Q: The target is thioredoxin from Raineyella, possibly one domain of it: MENPTLDAVTDTTFAERVLAAEVPVLVDYWATWCSPCRQLDPILEELAVRYRDRVRFLRLDTDANAVTPDAQRVRGVPTVQIFVAGQEVRRFQGAKTKRELQDAVESVLA

The starting nanobody, numbered sequentially along its chain, is: QVQLQESGGGLVQPGGSLRLSCAASGDISGITSMGWYRQAPGHQRELVAVKSKTGMIYYTESVKGRFTISRDNARKMVYLQMNSLKPEDTAVYYCNALLIRILPGLYDQTDYWGQGTQVTVSS

Here is the predicted structure of the unmutated complex.
């Protein structure tokens, strides 16, 4: 019985786990009150398994972590960012389809 | 404070090549990645290519297979070899350096930019 929940990232770990990462990183900004965020969860969990070891999938609780969302200009949830070499290469606000998210992930892989 | 100086822009015909160079100076010890952005008139500045200090590379889709980013860490240089140039590559190209300072429980992120070098591709 496994729980495929994405790994968390926080204000104190963001720089090391996202900005200084040696693989592309997808960050999912969420909050417990955010119903559309729940629609995204199973999609991102499936993609995290599919791209294991090639892309790091992380989530950030915007109620518990205020510094990073402000610094990254995240204005609402859900928001997804993709970083490569510390640079944001993609950003999405609102719910997206699996195809849209998978296409974005594939665009940073070669 | 980091300073970036681009060179190598110019006028070329479609199908031609240019090599852009960027020299970094100043307090460069914290640079995490260096790369190239471009801005055409009436458009937002867009990422073209970036290379991390550990060798990770990204290219925007429209330049894959045509452009190659490289770094000379000893000379603190980054290069963009641009082959098979097209009119849509016409833009001002900016060198960028990303500096991340990781401190206990926090971080600071700064982007440094050069002044830009014009690349014009016209028949």

A: All structures and binding effects discussed here are predicted by computation, and none is measured in a laboratory.

Q: What does L98→R do in the binder's CDR3?

A: It is computed to be strongly unfavorable. L98 rests against the target's G86, but with arginine no reliable binding pose emerges. Glycine has no side chain, so leucine lies close to the target's backbone, where a long, charged residue probably cannot fit. The starting design remains the baseline.

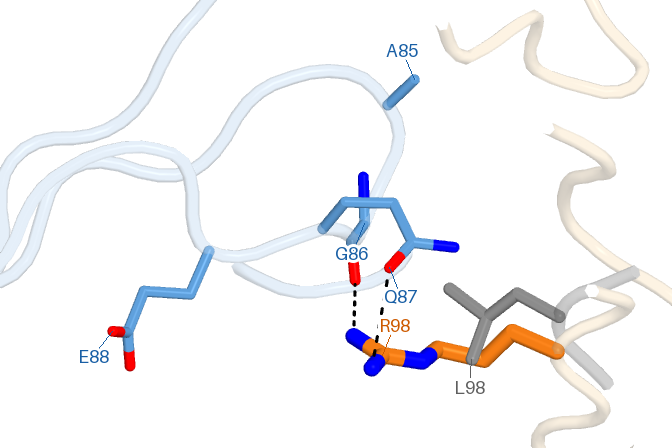
L98→R beside target A85, G86, Q87 and E88, with the old side chain gray, the new one orange and target residues blue. Here and below, any dashes link polar atoms that lie close in one sampled model; only those that persist from model to model count as bonds in the text.

Q: How does M56→W fare in CDR2?

A: Predicted affinity is far lower, so the baseline stays. Methionine nestles among target E22, V23, P24, V84 and A85, whereas the tryptophan design finds no convincing pose. A flexible chain can follow this surface in a way that a rigid double ring presumably cannot.

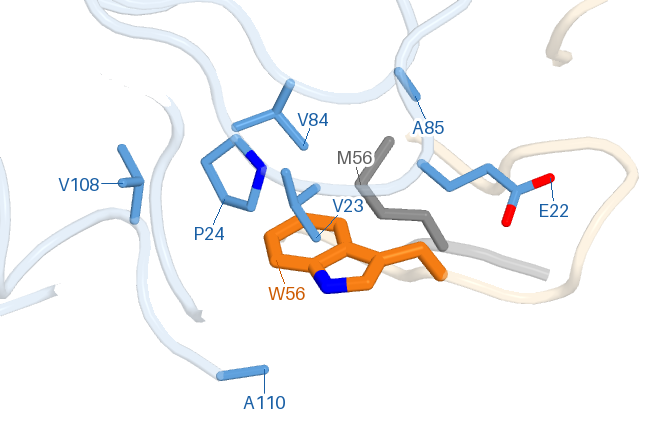
M56→W with target E22, V23, P24, V84 and A85.

Q: And S52→Y, also in CDR2?

A: This design is expected to be a much weaker binder and is dropped. The small serine sits against target A85, and tyrosine leaves the complex without a dependable pose. There is likely too little room for a ring.

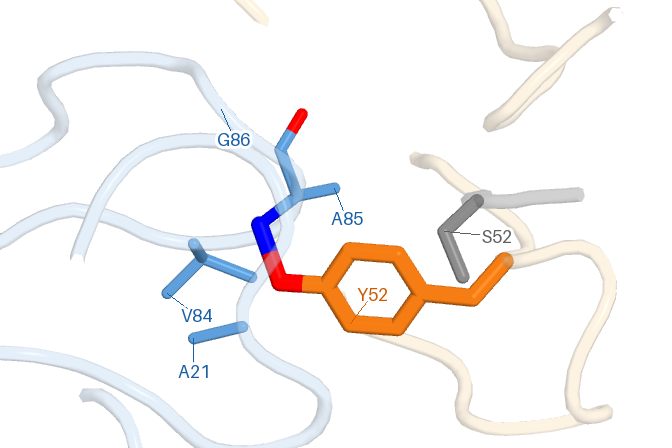
S52→Y near target A21, V84, A85 and G86.

Q: What about S33→G in CDR1?

A: It underperforms badly in silico, leaving the baseline unchanged. S33 both touches target A85 and hydrogen-bonds to its backbone. With glycine, no trustworthy pose is found, perhaps because the hydroxyl anchor is gone and the loop is more flexible.

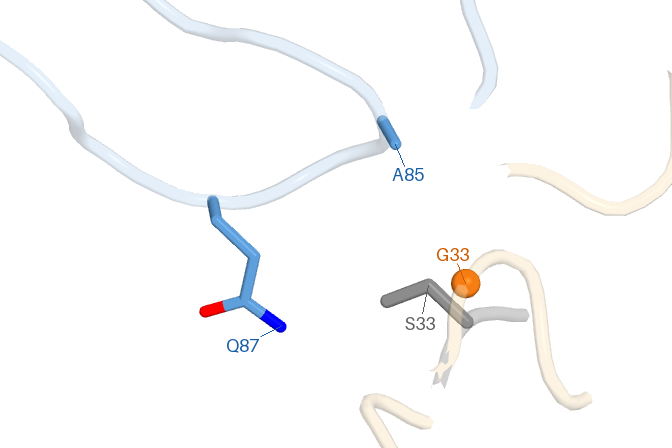
S33→G with target A85 and Q87.

Q: What happens with M56→Q?

A: Predicted affinity is higher. Glutamine keeps methionine's contacts with target E22, V23, V84 and A85, gives up P24, and adds hydrogen bonds to the backbone of A21 and A85. Unlike tryptophan, it is slender and flexible, and its amide tip seems to suit the exposed backbone here. This design becomes the baseline.

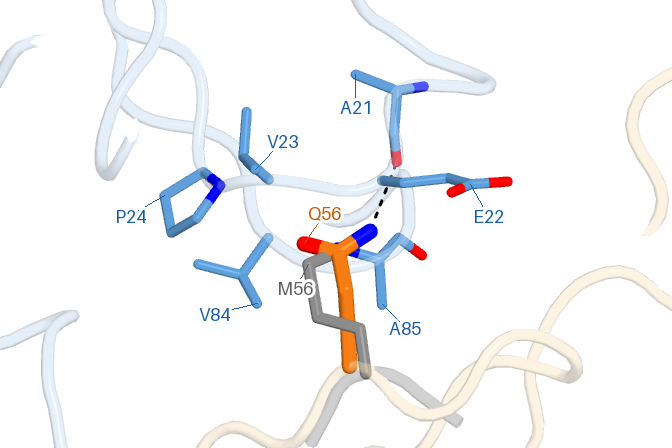
M56→Q among target A21, E22, V23, P24, V84 and A85.

Q: How does S33→D compare with that baseline?

A: The modelled interface deteriorates sharply, and serine stays. S33 hydrogen-bonds to the backbone of target A85, while aspartate yields no credible pose. A carboxylate cannot donate a hydrogen bond and is costly to bury. Together with the glycine result, this suggests a need for a small, neutral hydroxyl.

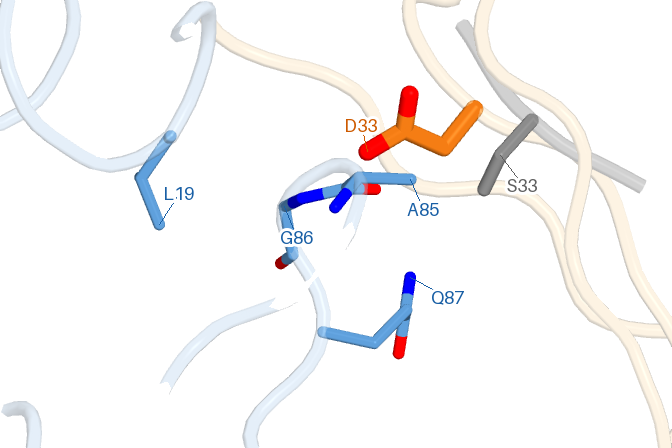
S33→D near target L19, A85, G86 and Q87.

Q: What does Y107→L do in CDR3?

A: It is computed to be about neutral. Tyrosine lies against target F14, A15 and L19 and hydrogen-bonds to Q72, whereas leucine touches only A15. The binder's L98 also loses a contact with target Q87. These losses cost little, so the ring appears dispensable, but the baseline keeps Y107.

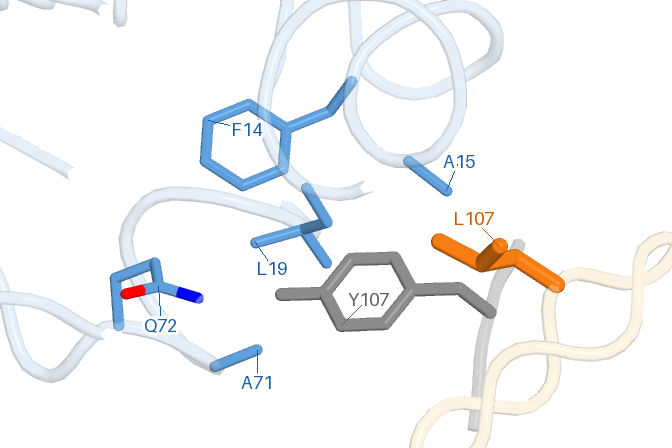
Y107→L with target F14, A15, L19 and Q72.

Q: And D111→N, further along CDR3?

A: The modelled interface improves. Aspartate only grazes target Q87, while asparagine hydrogen-bonds to it. The two are similar in shape, but the amide is uncharged and can donate as well as accept, which plausibly suits a glutamine partner.

Elsewhere, binder Q109 gains contact with target L19, binder Y107 switches its hydrogen bond from target Q72 to T68, and binder L98 loses contact with Q87. These shifts may contribute too. N111 joins Q56 in the baseline.

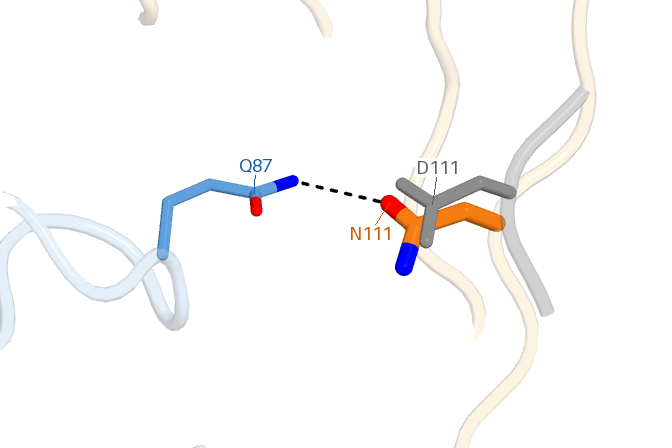
D111→N beside target Q87.

Q: What if that position changes again, with N111→T?

A: Predicted affinity is lower. Asparagine's hydrogen bond to target Q87 disappears, and threonine makes no lasting contact with the target. Although polar, it is probably too short to reach. N111 stays.

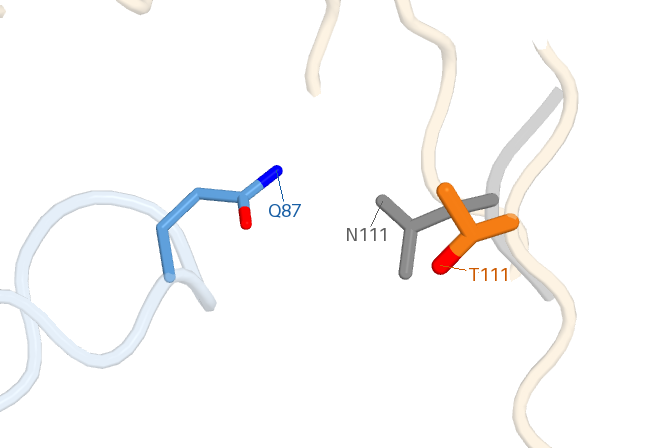
N111→T beside target Q87.

Q: How does L98→T fare?

A: It underperforms in silico. Threonine trades leucine's contact with target G86 for a hydrogen bond to Q87, and binder Y107 moves its bond from target T68 back to Q72. Meanwhile, binder N96 loses its bond to Q87, and S33 no longer packs against target A85. The new bond apparently fails to repay the disruption around it, so L98 is retained.

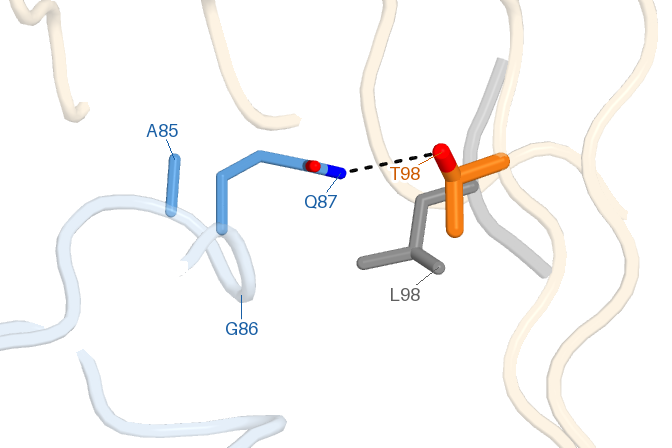
L98→T with target A85, G86 and Q87.

Q: What is the effect of Y107→W?

A: Predicted affinity is essentially unchanged. Tryptophan covers target F14, A15 and L19 as tyrosine does, and replaces the hydrogen bond to T68 with one to the backbone of D11. It looks like an even exchange, and the baseline stands.

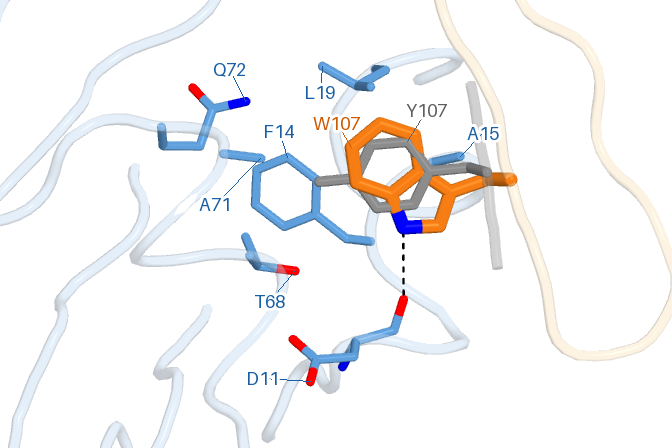
Y107→W with target D11, F14, A15, L19 and T68.

Q: And Y107→P?

A: This design outperforms the baseline in silico. Proline touches target T12 and A15, giving up F14, L19 and the bond to T68. Other binder residues gain contacts: Y37 with target Q87, I100 with A20, and L106 with T12.

Proline restricts the backbone, so it may hold CDR3 in a shape that seats its neighbors better. That would fit leucine and tryptophan making little difference, since neither imposes this restraint. P107 is carried forward.

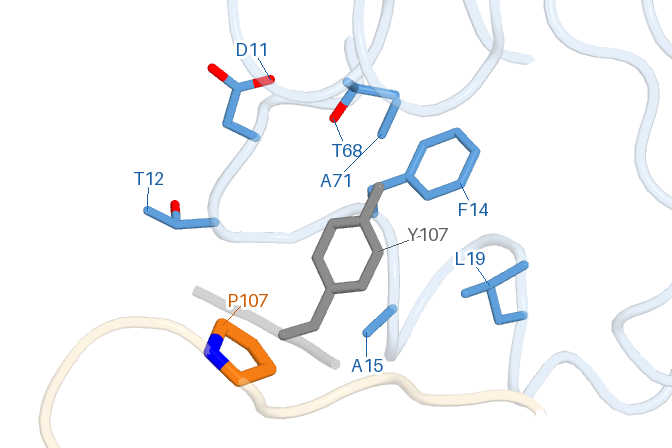
Y107→P with target T12, F14, A15, L19 and T68.

Q: What does L98→R do on this baseline?

A: It is again computed to be strongly unfavorable. Leucine still rests on target G86, and arginine still gives no reliable pose. The substitutions adopted since the start evidently do not help accommodate it, and L98 stays.

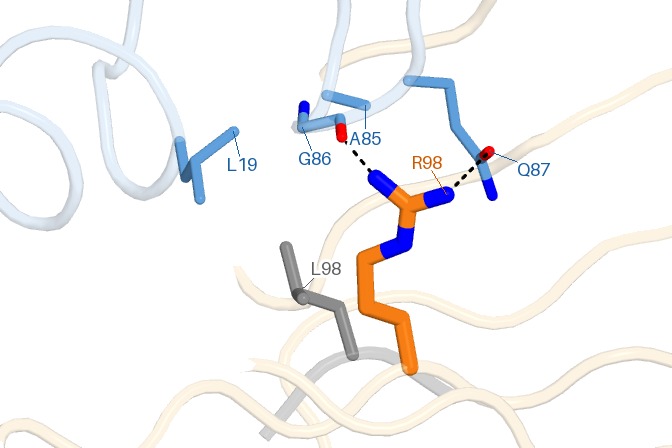
L98→R near target L19, A85, G86 and Q87.

Q: How about I100→L in CDR3?

A: The design performs about the same in silico. Leucine touches target L19 and A20 just as isoleucine does, and binder I102 picks up a contact with target A15. This nonpolar patch seems to accept either isomer. The baseline keeps I100.

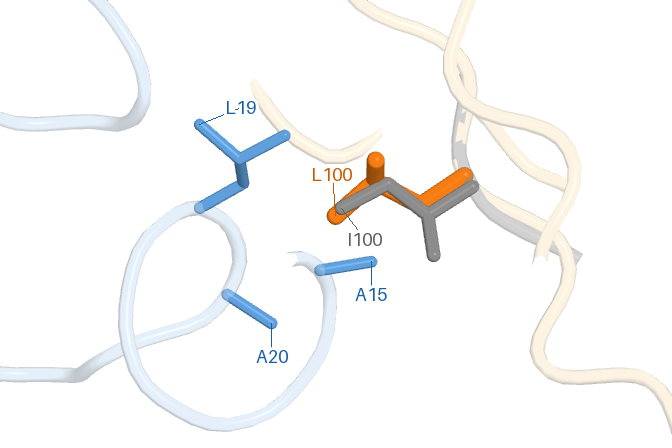
I100→L with target A15, L19 and A20.

Q: What happens with Y58→L in CDR2?

A: The result is expected to be a much weaker binder. Tyrosine lies on target V84 and V89 and hydrogen-bonds to R90. Leucine keeps both valines and adds target V108, but cannot make that bond. Binder Y37 and V50 also stop packing against target Q87, and L106 leaves T12. The ring and its hydroxyl may help position the whole binder, so Y58 is kept.

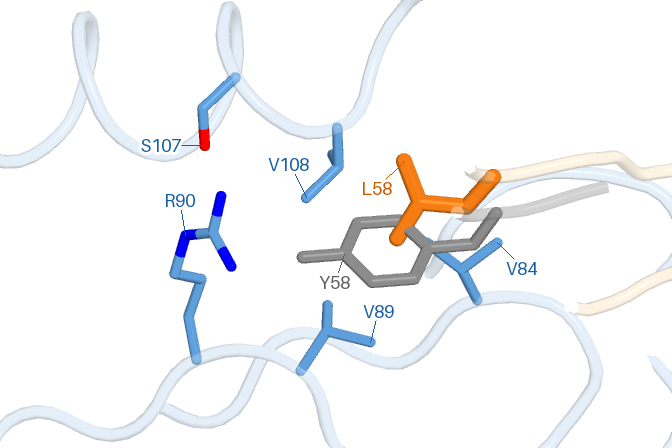
Y58→L with target V84, V89, R90 and V108.

Q: What does L98→S do?

A: The modelled interface deteriorates. Serine loses leucine's contact with target G86 and only brushes Q87. Binder N96 loses its bond to Q87, Y37 its packing there, and I100 its contact with target A20.

There are gains, as binder Y58 reaches target V108, binder D108 touches A15, and binder Q109 bonds to the backbone of G86, but they fall short. As with threonine, a small polar residue seems unable to fill leucine's place. The baseline holds.

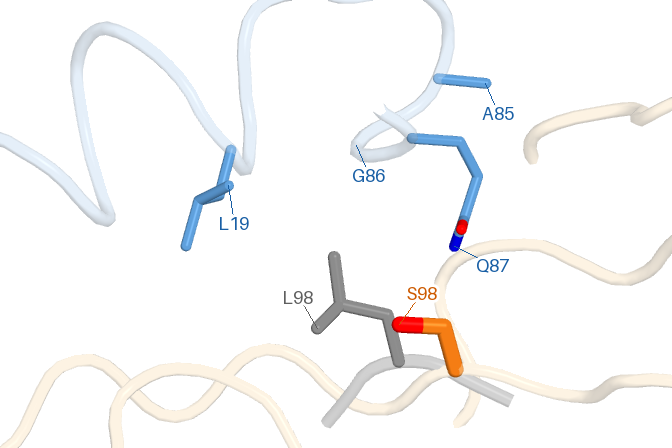
L98→S with target L19, A85, G86 and Q87.

Q: How does I100→F compare?

A: Predicted affinity is far lower, and I100 stays. Isoleucine touches target L19 and A20, whereas phenylalanine touches A15 and A20. Binder P107 also loses its contact with A15. Since leucine is tolerated, the ring's bulk or shape is the likely problem, though these modest contact changes do not fully explain so large a drop.

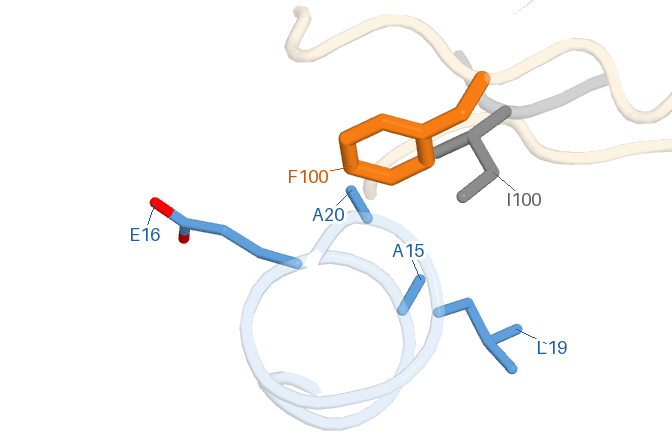
I100→F with target A15, E16, L19 and A20.

Q: And Q109→V in CDR3?

A: The substitution is computed to make little difference. Glutamine touches target A15 and L19, while the shorter valine keeps only L19. Neither the amide nor the extra reach appears essential, and the baseline retains Q109.

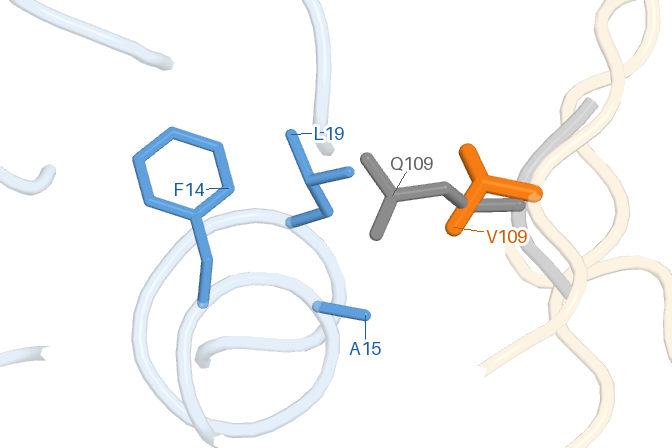
Q109→V with target F14, A15 and L19.

Q: Which design is best overall?

A: It is the one carrying M56→Q/Y107→P/D111→N. It is expected to be a much stronger binder than the starting design, and its interface is predicted with confidence.

Its sequence is: QVQLQESGGGLVQPGGSLRLSCAASGDISGITSMGWYRQAPGHQRELVAVKSKTGQIYYTESVKGRFTISRDNARKMVYLQMNSLKPEDTAVYYCNALLIRILPGLPDQTNYWGQGTQVTVSS

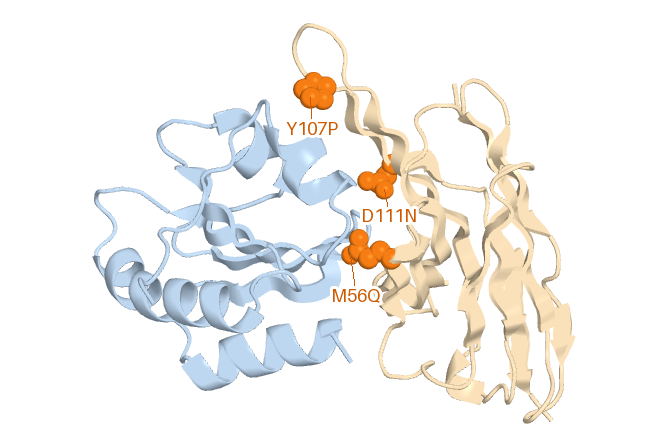
The whole final complex, with the target pale blue, the binder pale orange and the side chains that differ from the start as orange spheres.

Q: What does this target want from a binder?

A: The predictions favor a close fit around target V84 to Q87. On the binder, that means serine at 33 to bond with the backbone of A85, a small residue at 52, and leucine at 98 against G86. Slender glutamine at 56 reaches the target's backbone at A21, while tyrosine at 58 covers V84 and V89 and bonds to R90. Target Q87 takes neutral hydrogen-bonding partners in binder Y37, N96 and N111.

Along target T12 to A20, the predictions favor isoleucine or leucine at binder position 100 and proline at 107, while 109 accepts either glutamine or valine.

They disfavor the aromatic rings tried at 52, 56 and 100, glycine or aspartate at 33, leucine at 58, threonine at 111, and arginine or small polar residues at 98. A new hydrogen bond, as T98 suggests, is unlikely to pay if it costs the packing and bonds around it.